# Fitting a minibinder to a greasy, arginine-rich site on a thioesterase

This site poses a mixed chemical problem: exposed leucines and phenylalanines lie among arginines and histidines, so a binder must cover hydrophobic surface while accommodating charged and polar groups. The target is a thioesterase from an Acidobacteriota bacterium, and the site spans its N-terminal helix and nearby strands. The binder has 80 residues and meets it with two helices. All structures and outcomes here are computed, and none has been measured.

Target sequence: MLLLFRFLRVVIASIFRSRIDPLGESIVHFLVLPHDCDLNIHLNAGRYLSFMDVARIDLIGRTRLGRGLLKKGWRPIMGGCQVLYRREIRPFERFRIRSRVIGWDEKWFYLEHIAEKGADTFCAKATVRTLIRGKSGNVKPQDVLALVGAEGLRSPEYETF

Starting binder: RRRRDDDDDDDEDELKFNFLVFVLTYKIESKLFKKQLKYLKKNGASPKERYKLYSEFSVGFYEAFFEFLDDFIRILERRN

The predicted pose of the binder on its target:
């Protein structure tokens, strides 16, 4: 798919970028190009989600969770997504996606992706619910956090779906 | 607080890093493209199918190149 170069760029970069805390924030920058846009000359709604998927790789990689998930053969599965769109991003505009884990319960991780252009112009927000699937069934968030020594970390307060 | 000399060194390191990531991405994707093209030619793929693969690679390169240039410009604009 057309995002393969962008995906690989982020994967390679995340291997060498500094570690962030499990509750830390990942920031990935992108440039909107004409083919990312729909007929209304702005970033396609589905393409937002694709960029957010790419940005999530940086978060998982830099929290070191990604290495642990691969080693255990555990797979993240998206169980739901809500997206709020507020502002357009046009061709050749810079934007960034800020990604973080906002909380968890006994079954789900909740992640937030915020797309911004300029220094402070809010464009879109997605809240994503993610299940971790292991070989013998679902893996509890605390066991996932144990991969990076964070099993004692308490979930922040967050708004449910 | 933050020193400008430190920021300039960090900017230069970021530029070098971004360039290396771009080059590695291109090298890996170029190898994959060549393998896929060879496979298509060996298996009698039509010229249309081969051209589609070439077009997809070219668009991907275009994306990576423009993002690299934009990062370069952004860092220069940030030099304060």
């Amino acid at each position: 798919m057309l995002l393969l170069f962008r995906f690989l760029r982020v994967v390679i970069a995340s291997i060498f970028r500094s570690r962030i805390d499990p509750l830390g924030e990942s920031i990935v920058h992108f440039l909107v190009l004409p083919h990312d846009c729909d007929l209304n000359i702005h970033l396609n709604a589905g393409r937002y989600l694709s960029f957010m998927d790419v940005a999530r790789i940086d978060l998982i990689g830099r929290t070191r969770l990604g290495r642990g998930l691969l080693k255990k053969g555990w797979r993240p599965i998206m169980g739901g997504c809500q997206v709020l769109y507020r502002r357009e991003i046009r061709p050749f505009e810079r934007f960034r996606i800020r990604s973080r884990v906002i909380g968890w319960d006994e079954k789900w991780f909740y992640l937030e992706h915020i797309a911004e252009k300029g220094a402070d112009t809010f464009c879109a927000k997605a809240t994503v619910r993610t299940l971790i699937r292991g070989k013998s069934g679902n893996v509890k968030p605390q066991d996932v956090l144990a991969l990076v020594g964070a099993e004692g970390l308490r979930s922040p307060e967050y708004e449910t779906f | 607080r933050r020193r400008r000399d430190d920021d300039d060194d960090d900017d230069e390191d970021e530029l070098k890093f971004n360039f290396l990531v771009f080059v590695l991405t291109y090298k890996i994707e170029s190898k994959l493209f060549k393998k896929q093209l060879k496979y298509l030619k060996k298996n009698g793929a039509s010229p249309k199918e081969r051209y589609k693969l070439y077009s997809e690679f070219s668009v991907g390169f275009y994306e990576a190149f423009f993002e690299f240039l934009d990062d370069f410009i952004r860092i220069l604009e940030r030099r304060n």

Substitutions are always in the binder, and each mutant is compared with the parent sequence, meaning the best design up to that point.

## Around the target's N-terminal helix

The first mutant combines Phe61→Val and Glu63→Pro in helix 2. Phe61 rests on target Phe5, while Glu63 lies against target Leu33, forms a salt bridge with Arg6 and hydrogen-bonds to His35. The pair is predicted to be very harmful, and no reliable binding arrangement emerges. Proline may distort the helix and valine may remove useful packing, but their effects cannot be separated.

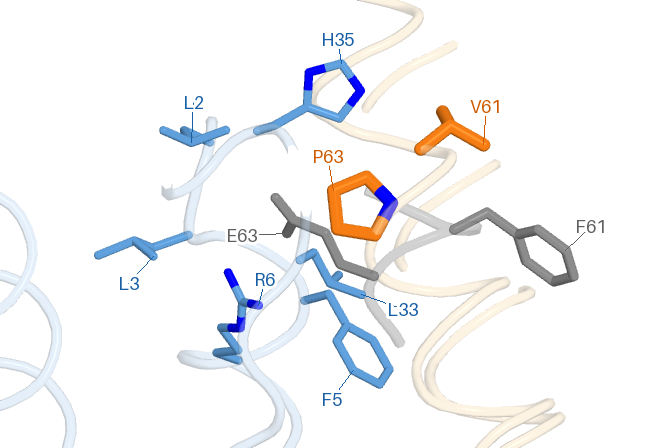
Glu63→Pro and Phe61→Val near target Phe5, Arg6, Leu33 and His35, with old side chains gray, new ones orange and target residues blue. Only one of the repeated predictions is pictured each time, with dashes for its possible hydrogen bonds; the description keeps to bonds found in a majority of the models.

Next come Glu29→Ala in helix 1, where the glutamate touches target Phe5 and Leu8, and Ile73→Ser in helix 2, where the isoleucine grazes target Arg94. This mutant is predicted to be very helpful and becomes the parent sequence. Ala29 keeps target Phe5, Ser73 still grazes Arg94, and binder Ile28 gains target Ile12. Removing a carboxylate from a hydrophobic patch plausibly helps, though the serine may contribute too.

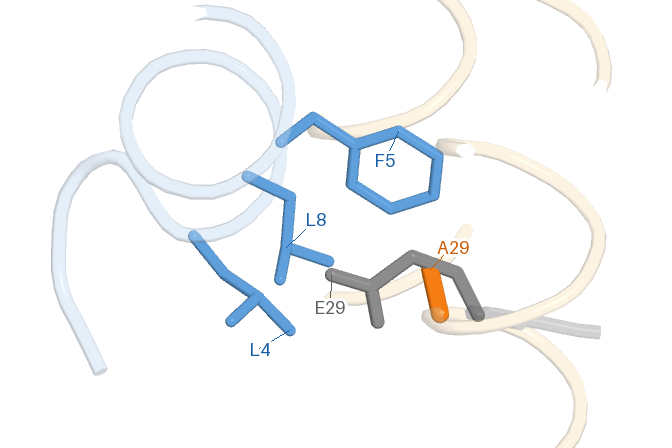
Glu29→Ala beside target Leu4, Phe5 and Leu8.

Phe17→Asn, Ile28→Leu and Ala64→Arg all face the target helix, where Phe17 covers Ala13 and Phe16, Ile28 meets Leu8 and Ile12, and Ala64 touches Phe5. Together they are predicted to be very harmful. Asn17 makes no lasting contact, Leu28 loses target Ile12, and Arg64 lies against target Phe5 and Arg9. Lost hydrophobic cover and repulsion between the arginines are both likely costs.

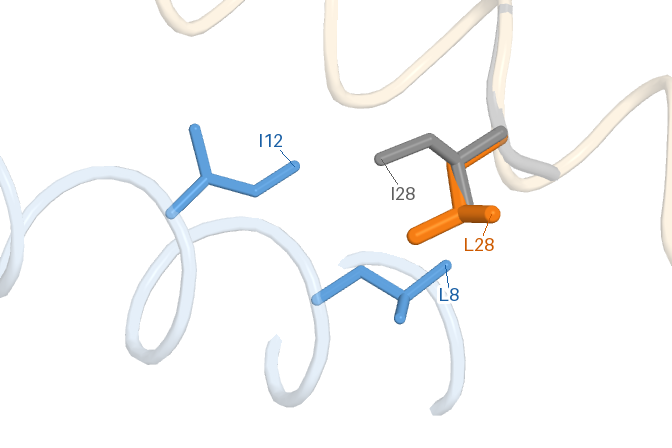
Ile28→Leu beside target Leu8 and Ile12.

## Between the target's helix and strands

In helix 2, Glu56→Ser, Ala64→His and Glu67→Gln come together. Glu56 has no stable partner, Ala64 touches target Phe5, and Glu67 pairs with target Arg6 and Arg9 while hydrogen-bonding to the Leu31 backbone. The set is predicted to be helpful and is carried forward. Ser56 stays free, His64 touches target Phe5 and Arg9, and Gln67 bonds to the backbone of both target His29 and Leu31. Binder Asp71 picks up a salt bridge to Arg9. An amide both donates and accepts hydrogen bonds, which may suit this strand better than a carboxylate does.

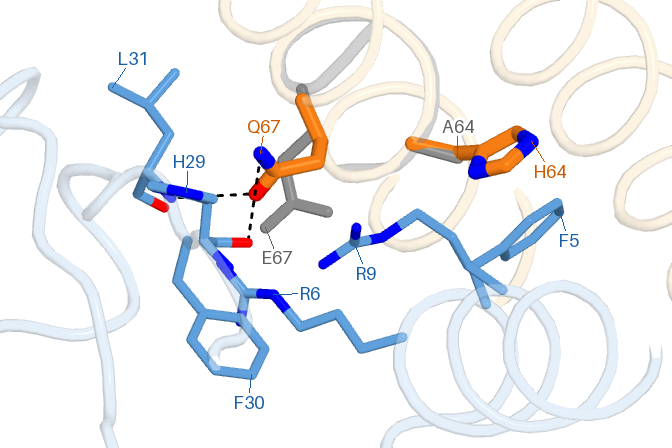
Glu67→Gln and Ala64→His among target Phe5, Arg9, His29 and Leu31.

Ala29→Val and Phe57→Asn alter two neighbours of target Phe5, and Phe66→Met replaces a ring lying on target Leu33 and Phe92. The prediction is that this is harmful. Val29 adds target Leu4 and Met66 adds target Leu31, but Asn57 hardly reaches Phe5, and binder Ile28 loses target Leu8. Poorer packing on the target helix may outweigh the additions.

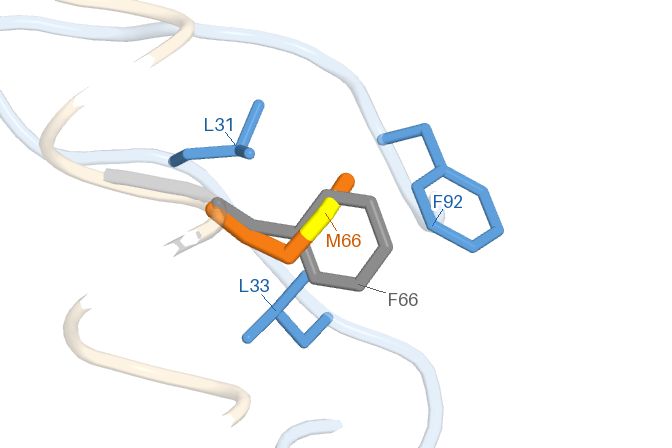
Phe66→Met against target Leu31, Leu33 and Phe92.

Gly60→Ser changes a residue that just brushes target Phe5, while Glu63→Gln neutralizes the partner of target Arg6, Leu33 and His35. This pair is also predicted to be harmful. Ser60 hydrogen-bonds to the backbone of target Met1 and Leu2, and Gln63 keeps the His35 bond without the salt bridge. The cost could lie in the lost charge or in accommodating a side chain at position 60.

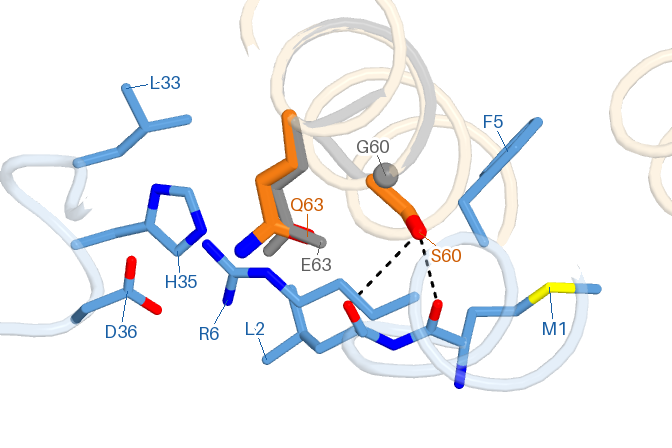
Glu63→Gln and Gly60→Ser near target Met1, Leu2, Arg6 and His35.

Tyr51→Ala and Phe65→Lys affect helix 2 residues with no persistent target contact. With them comes Asp70→Ala, whose aspartate touches target Leu31 and pairs with Arg94. Predicted to be helpful, all three enter the parent sequence. Ala70 keeps both neighbours without the salt bridge. Binder Ser73 and Arg74 now hydrogen-bond to target Arg94 and His29 respectively, and binder Phe66 gains Leu31. A small, helix-favouring alanine may let this stretch settle against the strands, although the other substitutions could act through the binder's fold.

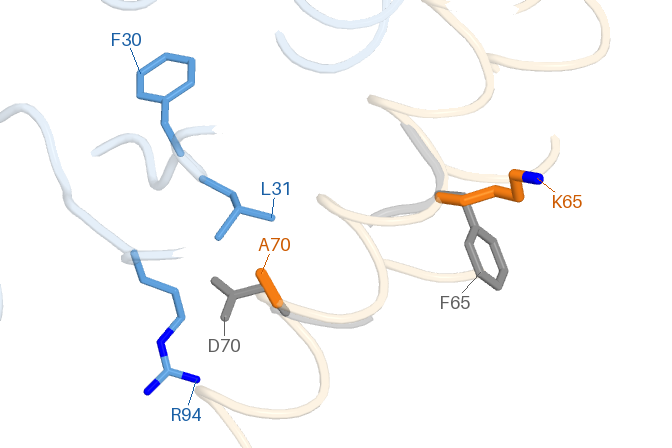
Asp70→Ala and Phe65→Lys with target Phe30, Leu31 and Arg94.

## Along the flanks of the interface

Leu15→Met and Leu20→Phe change helix 1 residues that have no regular partner, while Phe66→Leu shrinks the cover over target Leu31, Leu33 and Phe92. The result is predicted to be harmless but no gain, so the parent sequence stays. Phe20 reaches target Phe16, Leu66 holds only Leu33, and binder Tyr62 loses target Leu33 and His35. The gains and losses may cancel.

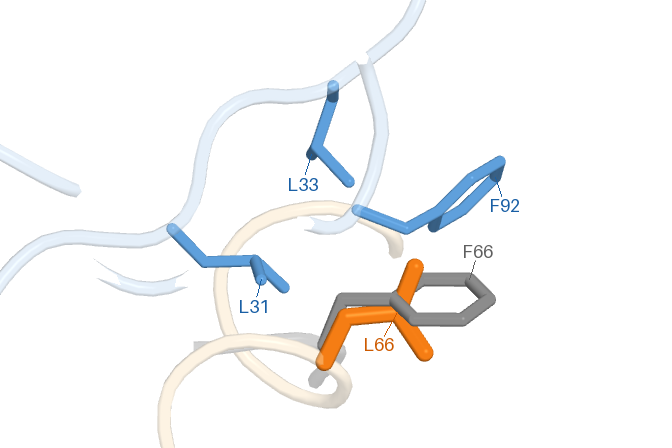
Phe66→Leu beside target Leu31, Leu33 and Phe92.

Val21→Ile enlarges a residue touching target Arg9 and Ala13, and Glu77→Asp shortens the acid paired with target Arg94. These are predicted to be harmless, changing little, and are not kept. Ile21 adds target Ile12 and Asp77 retains the salt bridge, so both positions seem to tolerate a small change in size.

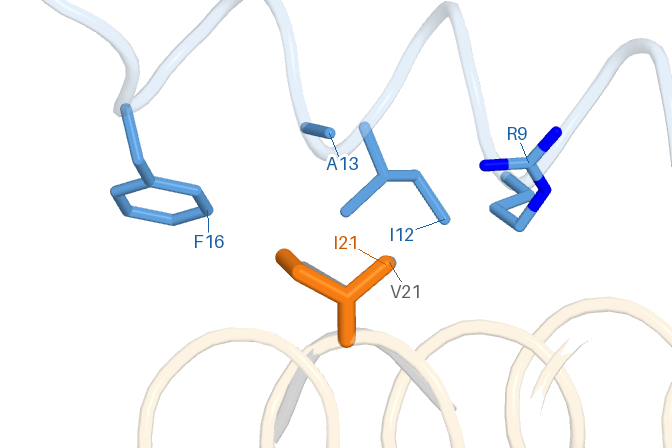
Val21→Ile near target Arg9, Ile12, Ala13 and Phe16.

Leu20→Phe returns alongside Gln36→Met, both at positions lacking stable contacts, and Glu63→Gly, which removes the side chain engaging target Arg6, Leu33 and His35. This combination is predicted to be very harmful. The binder cannot be placed with confidence, so there are no contacts to explain why. Glycine can destabilize a helix, but this mutant does not isolate it.

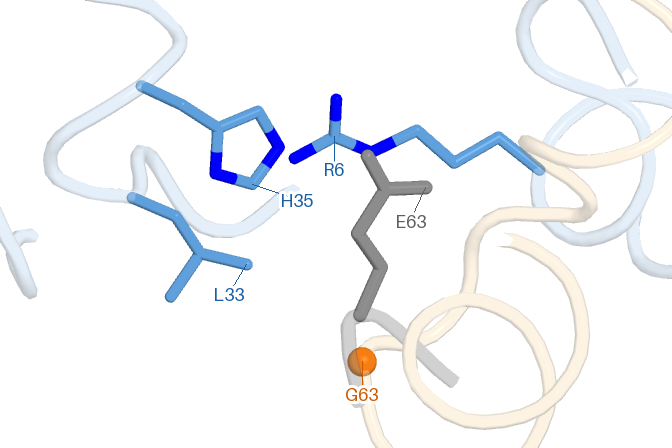
Glu63→Gly laid onto the parent sequence's pose, near target Arg6, Leu33 and His35.

Another mutant joins Leu24→Ile, facing target Ile12, with Tyr62→Lys and Glu63→Asp. Both Tyr62 and Glu63 touch target Leu33 and His35, and the glutamate also pairs with Arg6. The substitutions are predicted to be harmless, with no advantage over the parent sequence. Ile24 keeps Ile12, Lys62 disengages, and Asp63 retains the salt bridge but loses His35. The contacts with that histidine appear dispensable here.

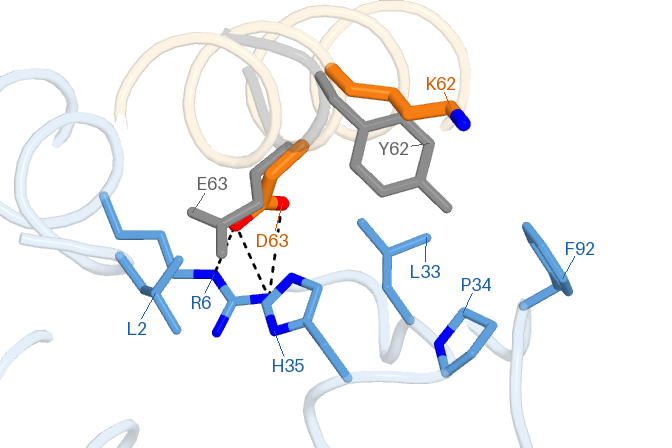
Glu63→Asp and Tyr62→Lys near target Arg6, Leu33 and His35.

In helix 1, Leu32→Ile changes a residue that skims target Leu4 and Leu8, and Gln36→Met one with no lasting contact. Predicted to be harmless and essentially neutral, the pair is left behind. Ile32 settles on Leu4 while Met36 remains free, suggesting that this extra peripheral packing matters little.

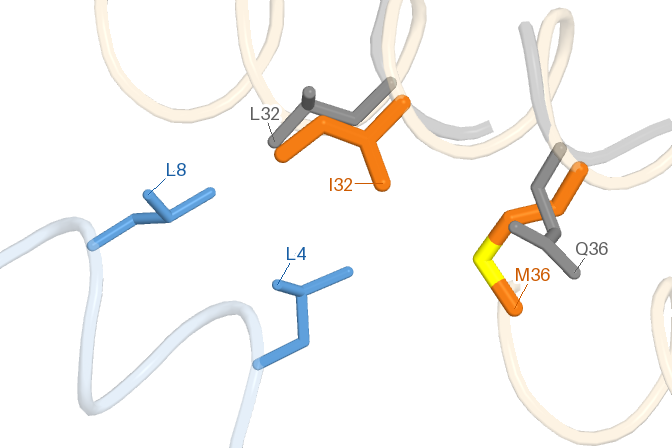
Leu32→Ile and Gln36→Met with target Leu4 and Leu8.

## Across the site, from target Phe5 to Arg94

Ala29→Asn and Phe57→Leu change residues resting on target Phe5, while Glu77→Arg reverses the charge paired with target Arg94. The mutant is predicted to be very harmful. Asn29 and Leu57 both still touch Phe5, but Arg77 puts a positive charge near Arg94. Repulsion is a likely cause, perhaps compounded by a polar amide on the hydrophobic patch.

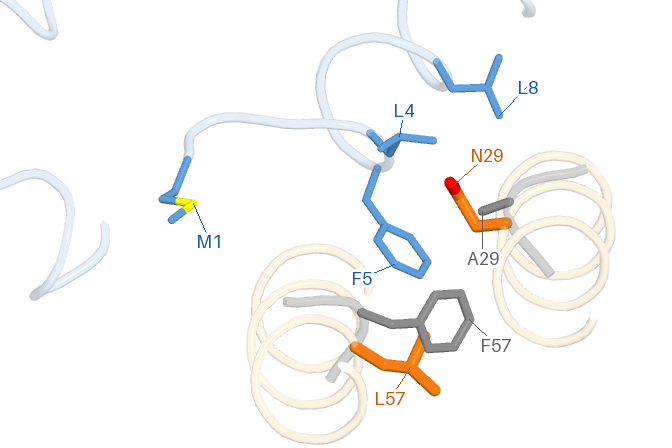
Ala29→Asn and Phe57→Leu around target Met1, Leu4, Phe5 and Leu8.

Ile28→Val trims a contact with target Leu8 and Ile12. It comes with Tyr62→Leu and Glu63→Gly, whose original side chains together engage target Arg6, Leu33 and His35. This set is predicted to be harmless, about level with the parent sequence, which stands. Val28 keeps both partners, whereas Leu62 and Gly63 largely let go. The Arg6 salt bridge therefore seems not to be essential. Each substitution in the earlier Gly63 mutant is tolerated in other company, which suggests that the combination is what hurts there.

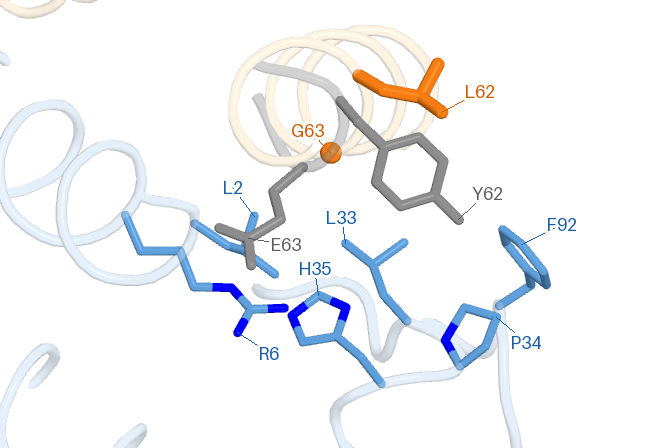
Glu63→Gly and Tyr62→Leu near target Arg6, Leu33 and His35.

His64→Tyr enlarges a ring on target Phe5, and Glu77→Leu replaces the acid paired with target Arg94. The two are predicted to be very harmful. Tyr64 keeps Phe5 and adds target Arg9, while Leu77 scarcely reaches Arg94. Both mutants that remove this acid fare badly and the aspartate version holds level, which points to the salt bridge, although none changes position 77 alone.

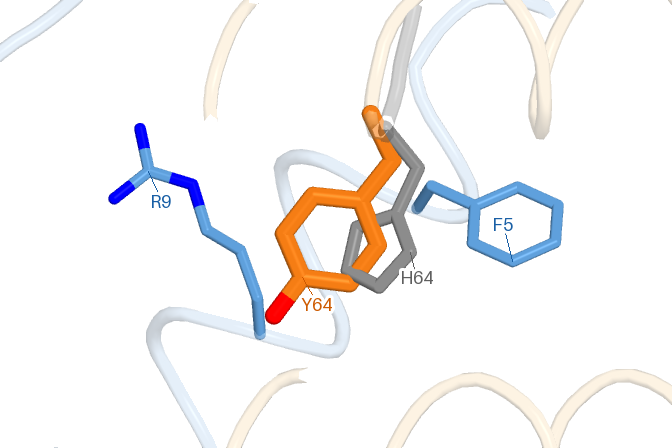
His64→Tyr beside target Phe5 and Arg9.

## The interface as a whole

The best design carries Glu29→Ala, Tyr51→Ala, Glu56→Ser, Ala64→His, Phe65→Lys, Glu67→Gln, Asp70→Ala and Ile73→Ser. It is predicted to be far better than the start, and its interface is modelled with confidence.

Final binder: RRRRDDDDDDDEDELKFNFLVFVLTYKIASKLFKKQLKYLKKNGASPKERAKLYSSFSVGFYEHKFQFLADFSRILERRN

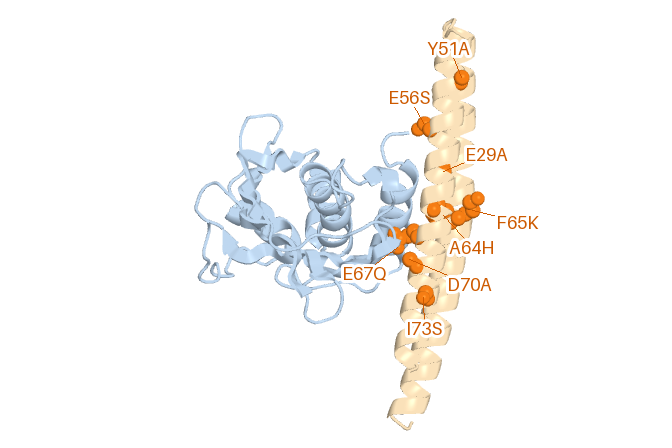
The final complex, with the target pale blue, the binder pale orange and side chains that differ from the start as orange spheres.

Since substitutions come in groups, preferences at single positions remain inferences. The predictions favor hydrophobic cover along the target helix from binder Phe17, Val21, Leu24 and Ile28, with a small Ala29 and aromatic Phe57, Phe61 and His64 around target Phe5. Toward the strands, they favor a binder with a large hydrophobe at 66, a backbone-bonding amide at 67 and small residues at 70 and 73, plus acids at 71 and 77 facing target Arg9 and Arg94.

Binder positions 62 and 63 can be more forgiving than their contacts suggest. The predictions disfavor mutants that put proline within helix 2, polar side chains at 17, 29 or 57, or arginine opposite the target's arginines, as well as those that give up the acid at 77.